# Mutations in a minibinder against an Actinoplanes macro domain protein

The target was a macro domain-containing protein from Actinoplanes.

Target sequence: MPVDLVDIRAGDLFAQGFPALAHGVTCVGVMDHGFRVRWPAMYDRYRARCRAGMLRLGGLMSWKAPDGLIVYNLVVAQRAGTPPDLTALRSALAAALDDAERREIRSIGLPQFGDWDVVGPVVREVAAGSSVRIVVMRS

Starting binder sequence: SFFNETSKEYIEQIEELVEELKKKGVKVKFSKPLEEMSNKELADAVNELHELLMKVEDEEEKQ

Computed backbone of the complex, before any changes:
Amino acid sequence: MPVDLVDIRAGDLFAQGFPALAHGVTCVGVMDHGFRVRWPAMYDRYRARCRAGMLRLGGLMSWKAPDGLIVYNLVVAQRAGTPPDLTALRSALAAALDDAERREIRSIGLPQFGDWDVVGPVVREVAAGSSVRIVVMRS
Amino acid sequence: SFFNETSKEYIEQIEELVEELKKKGVKVKFSKPLEEMSNKELADAVNELHELLMKVEDEEEKQ
Repeated sequence: MPVDLVDIRAGDLFAQGFPALAHGVTCVGVMDHGFRVRWPAMYDRYRARCRAGMLRLGGLMSWKAPDGLIVYNLVVAQRAGTPPDLTALRSALAAALDDAERREIRSIGLPQFGDWDVVGPVVREVAAGSSVRIVVMRS
Repeated sequence: SFFNETSKEYIEQIEELVEELKKKGVKVKFSKPLEEMSNKELADAVNELHELLMKVEDEEEKQ
């Protein structure tokens, strides 16, 4: 079995043809530009769930785009401008990998975020427990 | 990315939030030009405007 299913690549996350993407979001409705402008319906649902108190640290909101792409919204911070909560990241990413396995998704694209010297090892740790390949895109 | 501090990204999101709030009848004022704000000030503004927009949207749902 692969020991390390994390690959780091340069390029545009959205141009790679991944069957699924994952990215970090906050509890307060802050989502990165690239995701919110591409999928306004996902962004609207995400914000509604934030208002309802349904998205807490460590939570996951999966969303299916019209073309079949799955987007995993990983709840990893309370607010913008703070580092990702690593315990939350472990939980949210594990849930995303479990969902990807159930959907028979073989790979997930993920942007580098936060201090990657800190975040990257956590991503590798969680990925080691899954057959799903994570491809990390550096810009 | 809101984890990767760039002032341009924060300013863009602030402008989007201001426009959404304006559509809902809420006027937003800043104490200084956004271009003069630190990344911390910009991040704080993003968080505060998101909280305000969510409050406004919640009030709309209750009506």

All structures and binding effects described here were computed, and none was measured.

## F2I and M54L

Binder Phe2, in the N-terminal loop, lay against target Gly24, Val25, Thr26, Val30, Asp32 and Ala80. Binder Met54, in helix 2, rested on target Val28, Cys50 and Arg51. The candidate carrying F2I and M54L was predicted to be a much stronger binder than the starting design and became the running best.

Ile2 contacted target Val25, Val30, Met31 and Asp32, and its backbone hydrogen-bonded to Gly81 in place of Asp32. Leu54 kept the methionine's partners and added target Arg47. Branched aliphatic side chains may have fitted these largely nonpolar patches better, though neither mutation could be credited separately.

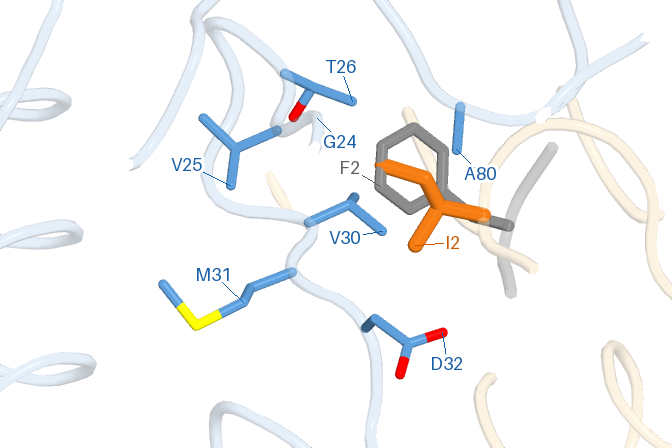
F2I, with the old side chain in gray, the new in orange, and target residues including Val25, Val30, Met31 and Asp32 in blue. Each close-up shows one of several predicted models, with close polar atoms joined by dashes; the text counts only contacts that most of the models share.

## E48D

E48D shortened an acidic side chain in helix 2 that had only grazed target Arg79. The mutation strengthened predicted binding and was carried forward.

Asp48 formed a salt bridge with Arg79, as did binder Asp44 one turn away. In this setting, the shorter side chain probably helped the two carboxylates share the arginine.

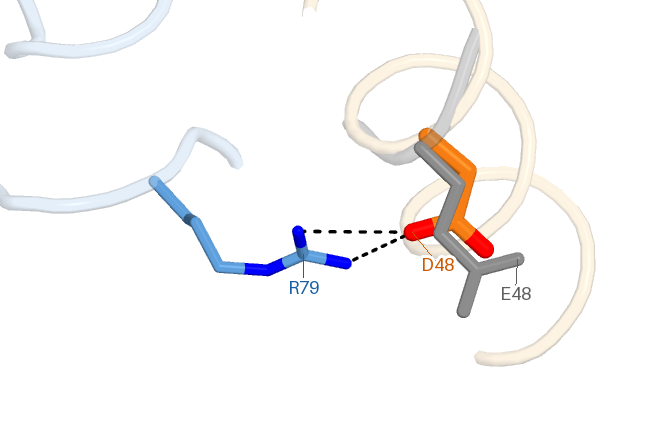
E48D beside target Arg79.

## Q13Y and H50A

Binder Gln13, in helix 1, had no lasting contact with the target. Binder His50, in helix 2, lay against target Gly29 and Val30 and hydrogen-bonded to Arg47 and the Gly29 backbone. When the candidate with Q13Y and H50A was compared with the running best, its modelled binding was judged better, and both mutations were kept.

Tyr13 rested on target Val30 and Arg36 and hydrogen-bonded to Tyr43 and the Met31 backbone, while Ala50 made only light contact. The tyrosine's ring and hydroxyl may have outweighed the lost histidine contacts, or the smaller residue at position 50 may itself have helped.

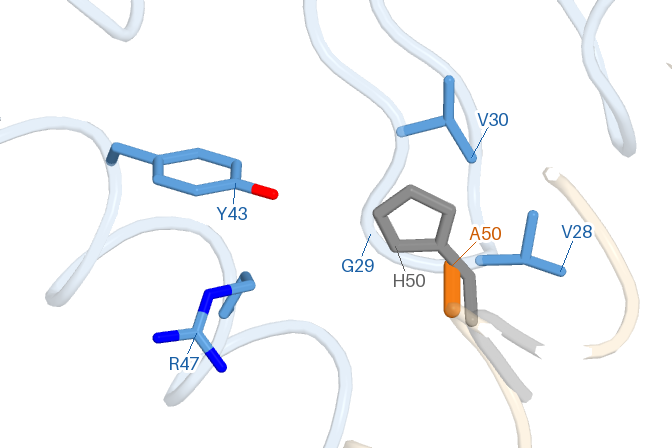
H50A near target Val28, Gly29, Val30, Tyr43 and Arg47.

## Y13F and L54M

Y13F removed the hydroxyl from the tyrosine that bonded to target Met31 and Tyr43, and L54M replaced the leucine lying on target Val28, Arg47, Cys50 and Arg51. Introduced into the running best, the pair produced a large loss in computed binding and was discarded.

Phe13 still touched target Val30 and Arg36 but made neither hydrogen bond. Met54 lacked the contact with target Arg47, and binder Asp44 lost its salt bridge. The missing hydroxyl was a plausible cause, although the methionine may have contributed.

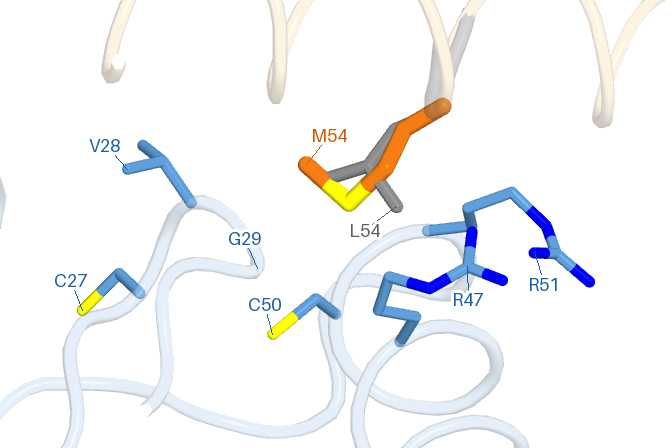
L54M among target Val28, Arg47, Cys50 and Arg51.

## A50R and D58P

A50R and D58P altered two helix 2 residues that lightly touched the target, Ala50 at Val28, Gly29 and Val30, and Asp58 at Arg51. After these mutations, the binder was expected to hold the target far more loosely than the running best did, and neither was kept.

Arg50 hydrogen-bonded to the backbone of target Val28 and Gly29 but brought its positive charge close to Arg47. The binder shifted, and its Ile2 left target Val30 and Met31. Charge repulsion, distortion of the helix by proline, or both could have been responsible.

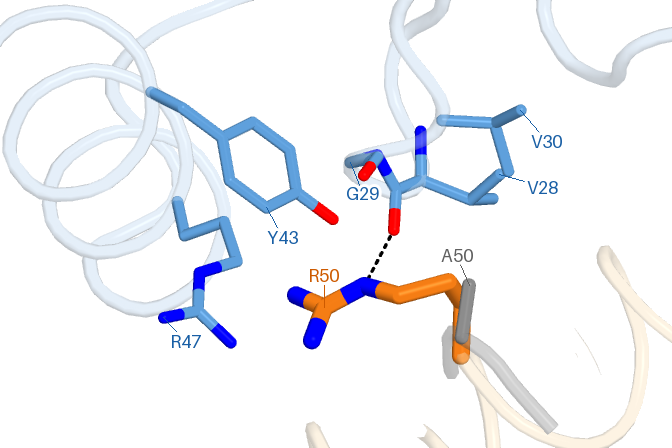
A50R near target Val28, Gly29, Val30 and Arg47.

## A43G and D48E

Binder Ala43, in helix 2, brushed target Ala80 and Gly81, and binder Asp48 paired with target Arg79. As a variant of the running best, the candidate with A43G and D48E was predicted to be about equally effective. It was not adopted.

Gly43 made no persistent contact, and both salt bridges to Arg79, from binder positions 44 and 48, disappeared. Given the earlier gain from E48D, the contacts did not explain this result. The value of aspartate may have depended on the surrounding sequence.

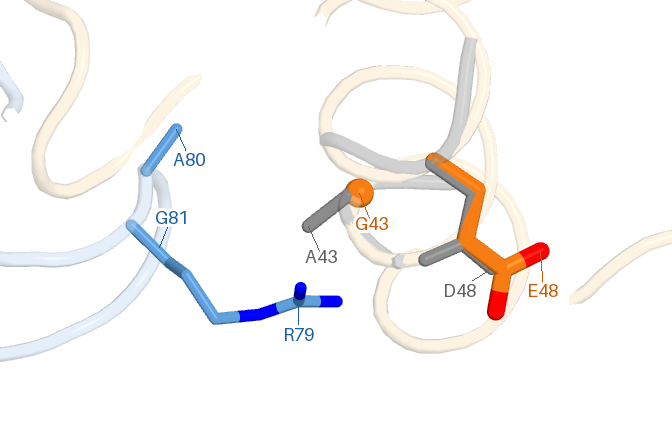
D48E and A43G with target Arg79, Ala80 and Gly81.

## I2F and Y13L

Binder Ile2 contacted target Val25, Val30, Met31 and Asp32, while binder Tyr13 engaged target Val30, Met31, Arg36 and Tyr43. Together, I2F and Y13L greatly weakened modelled binding, and the running best stood.

Phe2 lay against target Gly24, Val25, Thr26 and Val76, without the backbone bond to Gly81. Leu13 only skimmed target Val30 and Arg36, and binder Asp44 lost its salt bridge. Both mutations withdrew contacts from target Val30 and Met31, which may account for the size of the loss.

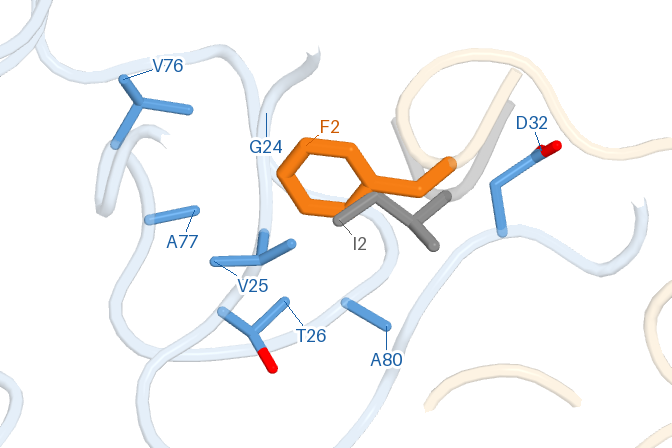
I2F among target Gly24, Val25, Thr26, Asp32 and Val76.

## E5M

E5M replaced a glutamate in the binder's N-terminal loop that sat near the similarly charged target Asp32. Assessed against the running best, the candidate had better predicted binding and took its place.

Met5 had no stable partner on the target. Elsewhere, binder Ile2 gained a contact with target Gly24, and binder Val46 lost one with target Val30. The benefit probably came from relieving repulsion between two carboxylates, since methionine added no contact of its own.

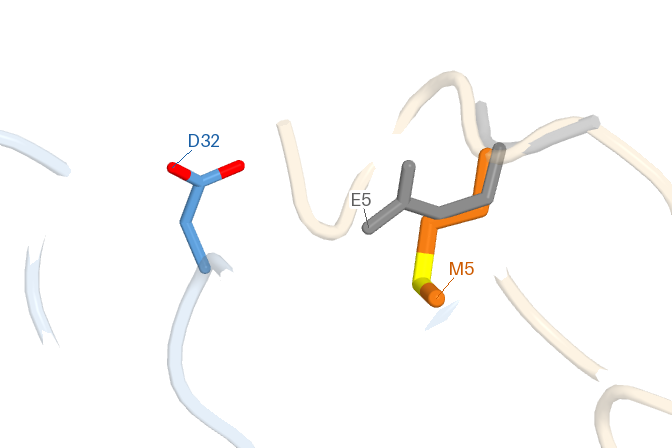
E5M near target Asp32.

## F3A

F3A removed an aromatic ring in the binder's loop that lay across target Val76, Ala77, Pro83, Pro84 and Phe113. In the predictions, the mutation seemed to matter little for binding, and Phe3 was retained.

Ala3 made only glancing contacts with target Gly81, Thr82, Pro84 and Gly114, while binder Val46 regained target Val30. The contacts did not show why so much hydrophobic packing could be given up without an evident cost.

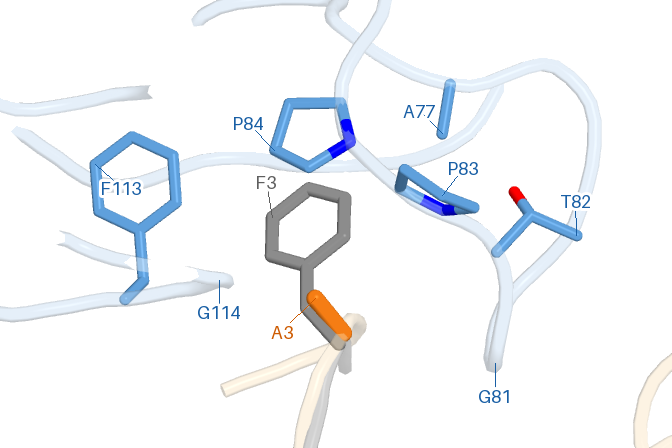
F3A beside target Ala77, Pro83, Pro84 and Phe113.

## I2V and E51F

I2V trimmed the side chain that touched target Gly24, Val25, Val30, Met31 and Asp32, and E51F replaced a helix 2 glutamate resting on target Val28. The resulting binder was expected to hold the target about as tightly as the running best did, and was not carried forward.

Val2 preserved the contacts with target Val30, Met31 and Asp32 and the backbone bond to Gly81, suggesting that either β-branched residue could serve here. Phe51 scarcely reached Val28, so its ring added little packing.

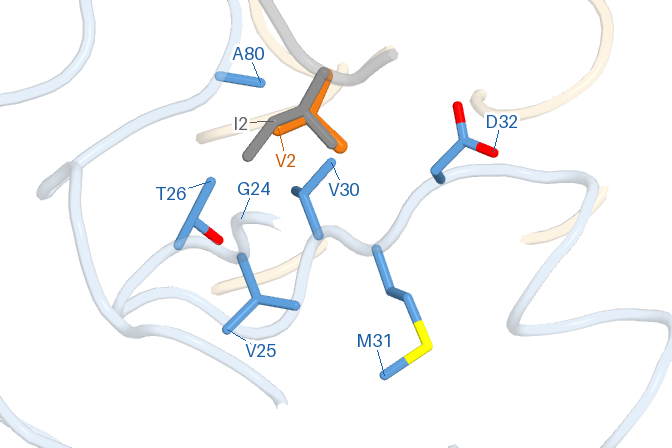
I2V among target Val25, Thr26, Val30, Met31 and Asp32.

## L54E

L54E placed a carboxylate where the binder's leucine had covered target Val28, Arg47, Cys50 and Arg51. This candidate was predicted to be a weaker binder than the running best and was dropped.

Glu54 hydrogen-bonded to the backbone of target Gly29 but lost contact with Arg47 and formed no salt bridge with either arginine. A new salt bridge between binder Glu51 and target Arg79 did not make up the difference. Partly burying a charge against Val28 and Cys50 was probably costly, despite the positive residues nearby.

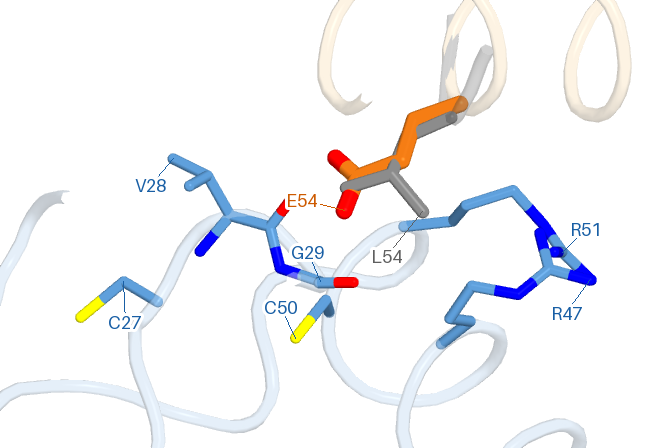
L54E with target Val28, Gly29, Arg47, Cys50 and Arg51.

## Y13Q

Binder Tyr13 now hydrogen-bonded to target Tyr43 and the backbones of Gly29 and Met31, and lay against Val30 and Arg36. Y13Q, which restored the starting residue, weakened computed binding and was rejected.

Gln13 touched and hydrogen-bonded to target Arg36 alone. This single mutation isolated the tyrosine's contribution, which likely came from a rigid ring that covered Val30 while positioning a hydroxyl among polar partners.

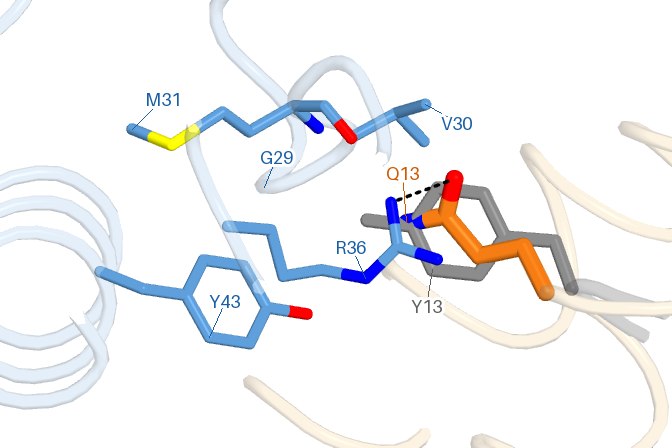
Y13Q with target Gly29, Val30, Met31, Arg36 and Tyr43.

## S7K

S7K changed a serine in helix 1 that had no consistent contact with the target. Introduced into the running best, it produced essentially no net change in predicted binding and was not kept.

Lys7 also found no partner, so the added charge was presumably too far from the target to matter.

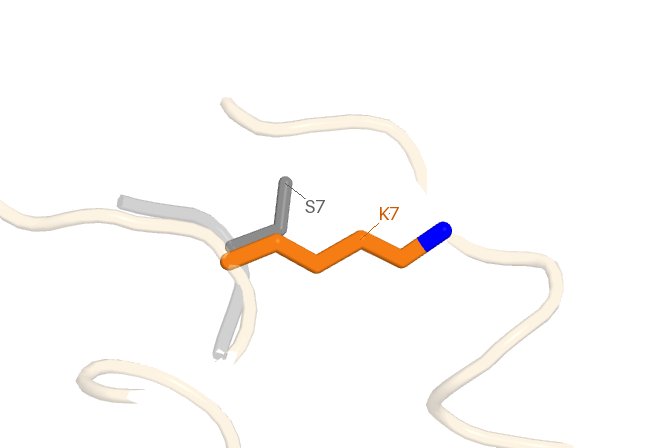
S7K, with no target residue near enough to be drawn.

## N4H

N4H replaced a loop asparagine that hydrogen-bonded to the backbone of target Gly114. The mutation seemed to make little difference to modelled binding, and Asn4 stayed.

His4 merely brushed Gly114, and binder Phe3 lost its contact with target Ala77. The hydrogen bond was apparently worth little, perhaps because water could replace it.

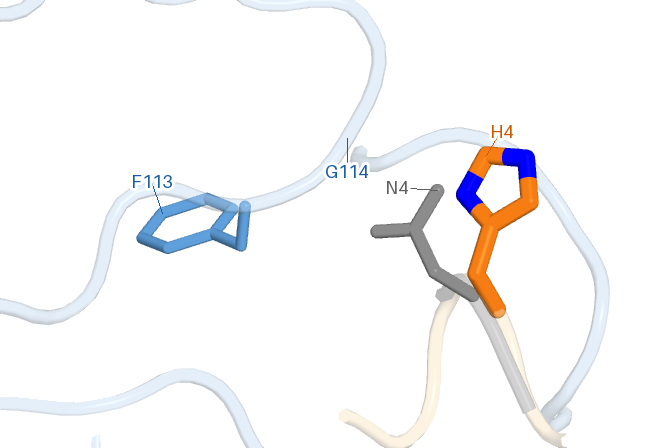
N4H beside target Phe113 and Gly114.

## I2F and Y13H

I2F enlarged the residue set against target Gly24, Val25, Val30, Met31 and Asp32, and Y13H replaced the tyrosine bonded to target Gly29, Met31 and Tyr43. Compared with the running best, the candidate's computed binding was judged worse, and it was set aside.

His13 stayed on target Val30 and Arg36 but made none of the tyrosine's hydrogen bonds. Phe2 kept the backbone bond to target Gly81 yet again missed Val30 and Met31. Either change could have caused the decline.

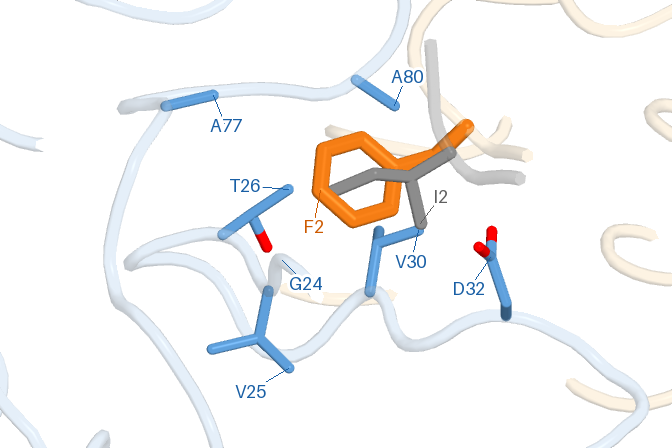
I2F near target Gly24, Val25, Thr26, Val30, Asp32 and Ala80.

## A50T and E57R

A50T enlarged the alanine next to target Val28, Gly29 and Val30, and E57R reversed the charge of a helix 2 glutamate that formed salt bridges with target Arg47 and Arg51. In the running best, the pair produced a loss in predicted binding and was not retained.

Thr50 contacted target Val28, while Arg57 lay against target Ala52, with both salt bridges gone. The binder moved, carrying its Ile2 from target Val30 and Met31 to Val76, Ala77 and Phe113. Charge reversal beside two arginines was a likely cause, although crowding by threonine could not be excluded.

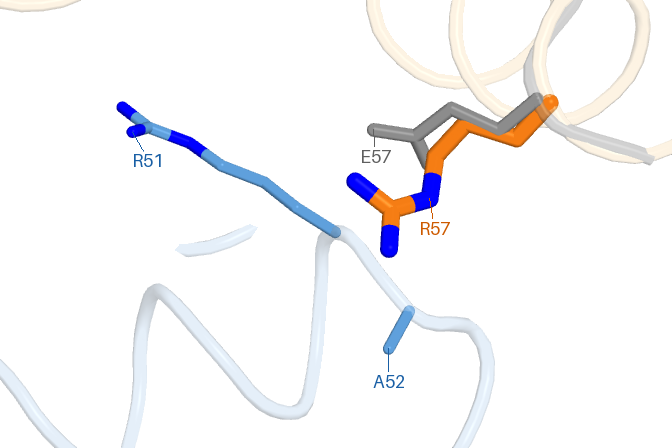
E57R near target Arg51 and Ala52, with the old binder superimposed on the new pose.

## The final design and what the predictions favored

The best design overall was the candidate that added E5M to F2I, Q13Y, E48D, H50A and M54L. It was predicted to bind far better than the starting design, and its interface was modelled with confidence.

Final binder sequence: SIFNMTSKEYIEYIEELVEELKKKGVKVKFSKPLEEMSNKELADAVNDLAELLLKVEDEEEKQ

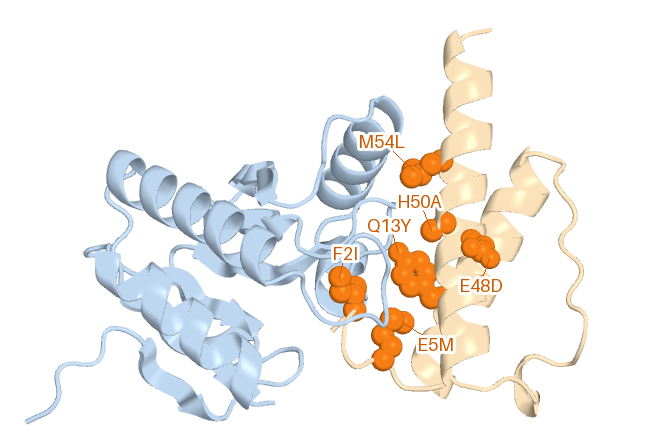
The final complex, with the target in pale blue, the binder in pale orange and the side chains that differ from the start as orange spheres.

The predictions favored a binder that engaged target Val30 and Met31 from two positions. Binder position 13 did best with tyrosine, which supplied both packing and hydrogen bonds. Position 2 suited isoleucine or valine, whereas phenylalanine, never tested alone, appeared on the weaker side of each comparison. Position 54 favored a nonpolar leucine against target Val28 and Cys50.

Acidic binder residues faced the target's arginines: Glu16 at Arg36, Asp44 and Asp48 at Arg79, Glu57 at Arg47 and Arg51, and Glu61 at Arg51. Of these, only Asp48 was tested alone, and its benefit appeared to depend on context. Binder positions 3, 4 and 7 tolerated the substitutions tried.

The predictions argued against an acid at binder position 5, near target Asp32, or in the nonpolar site at position 54. On the less direct evidence of paired mutations, they also favored keeping position 50 small, avoiding positive charge near target Arg47 and Arg51, and leaving proline out of helix 2.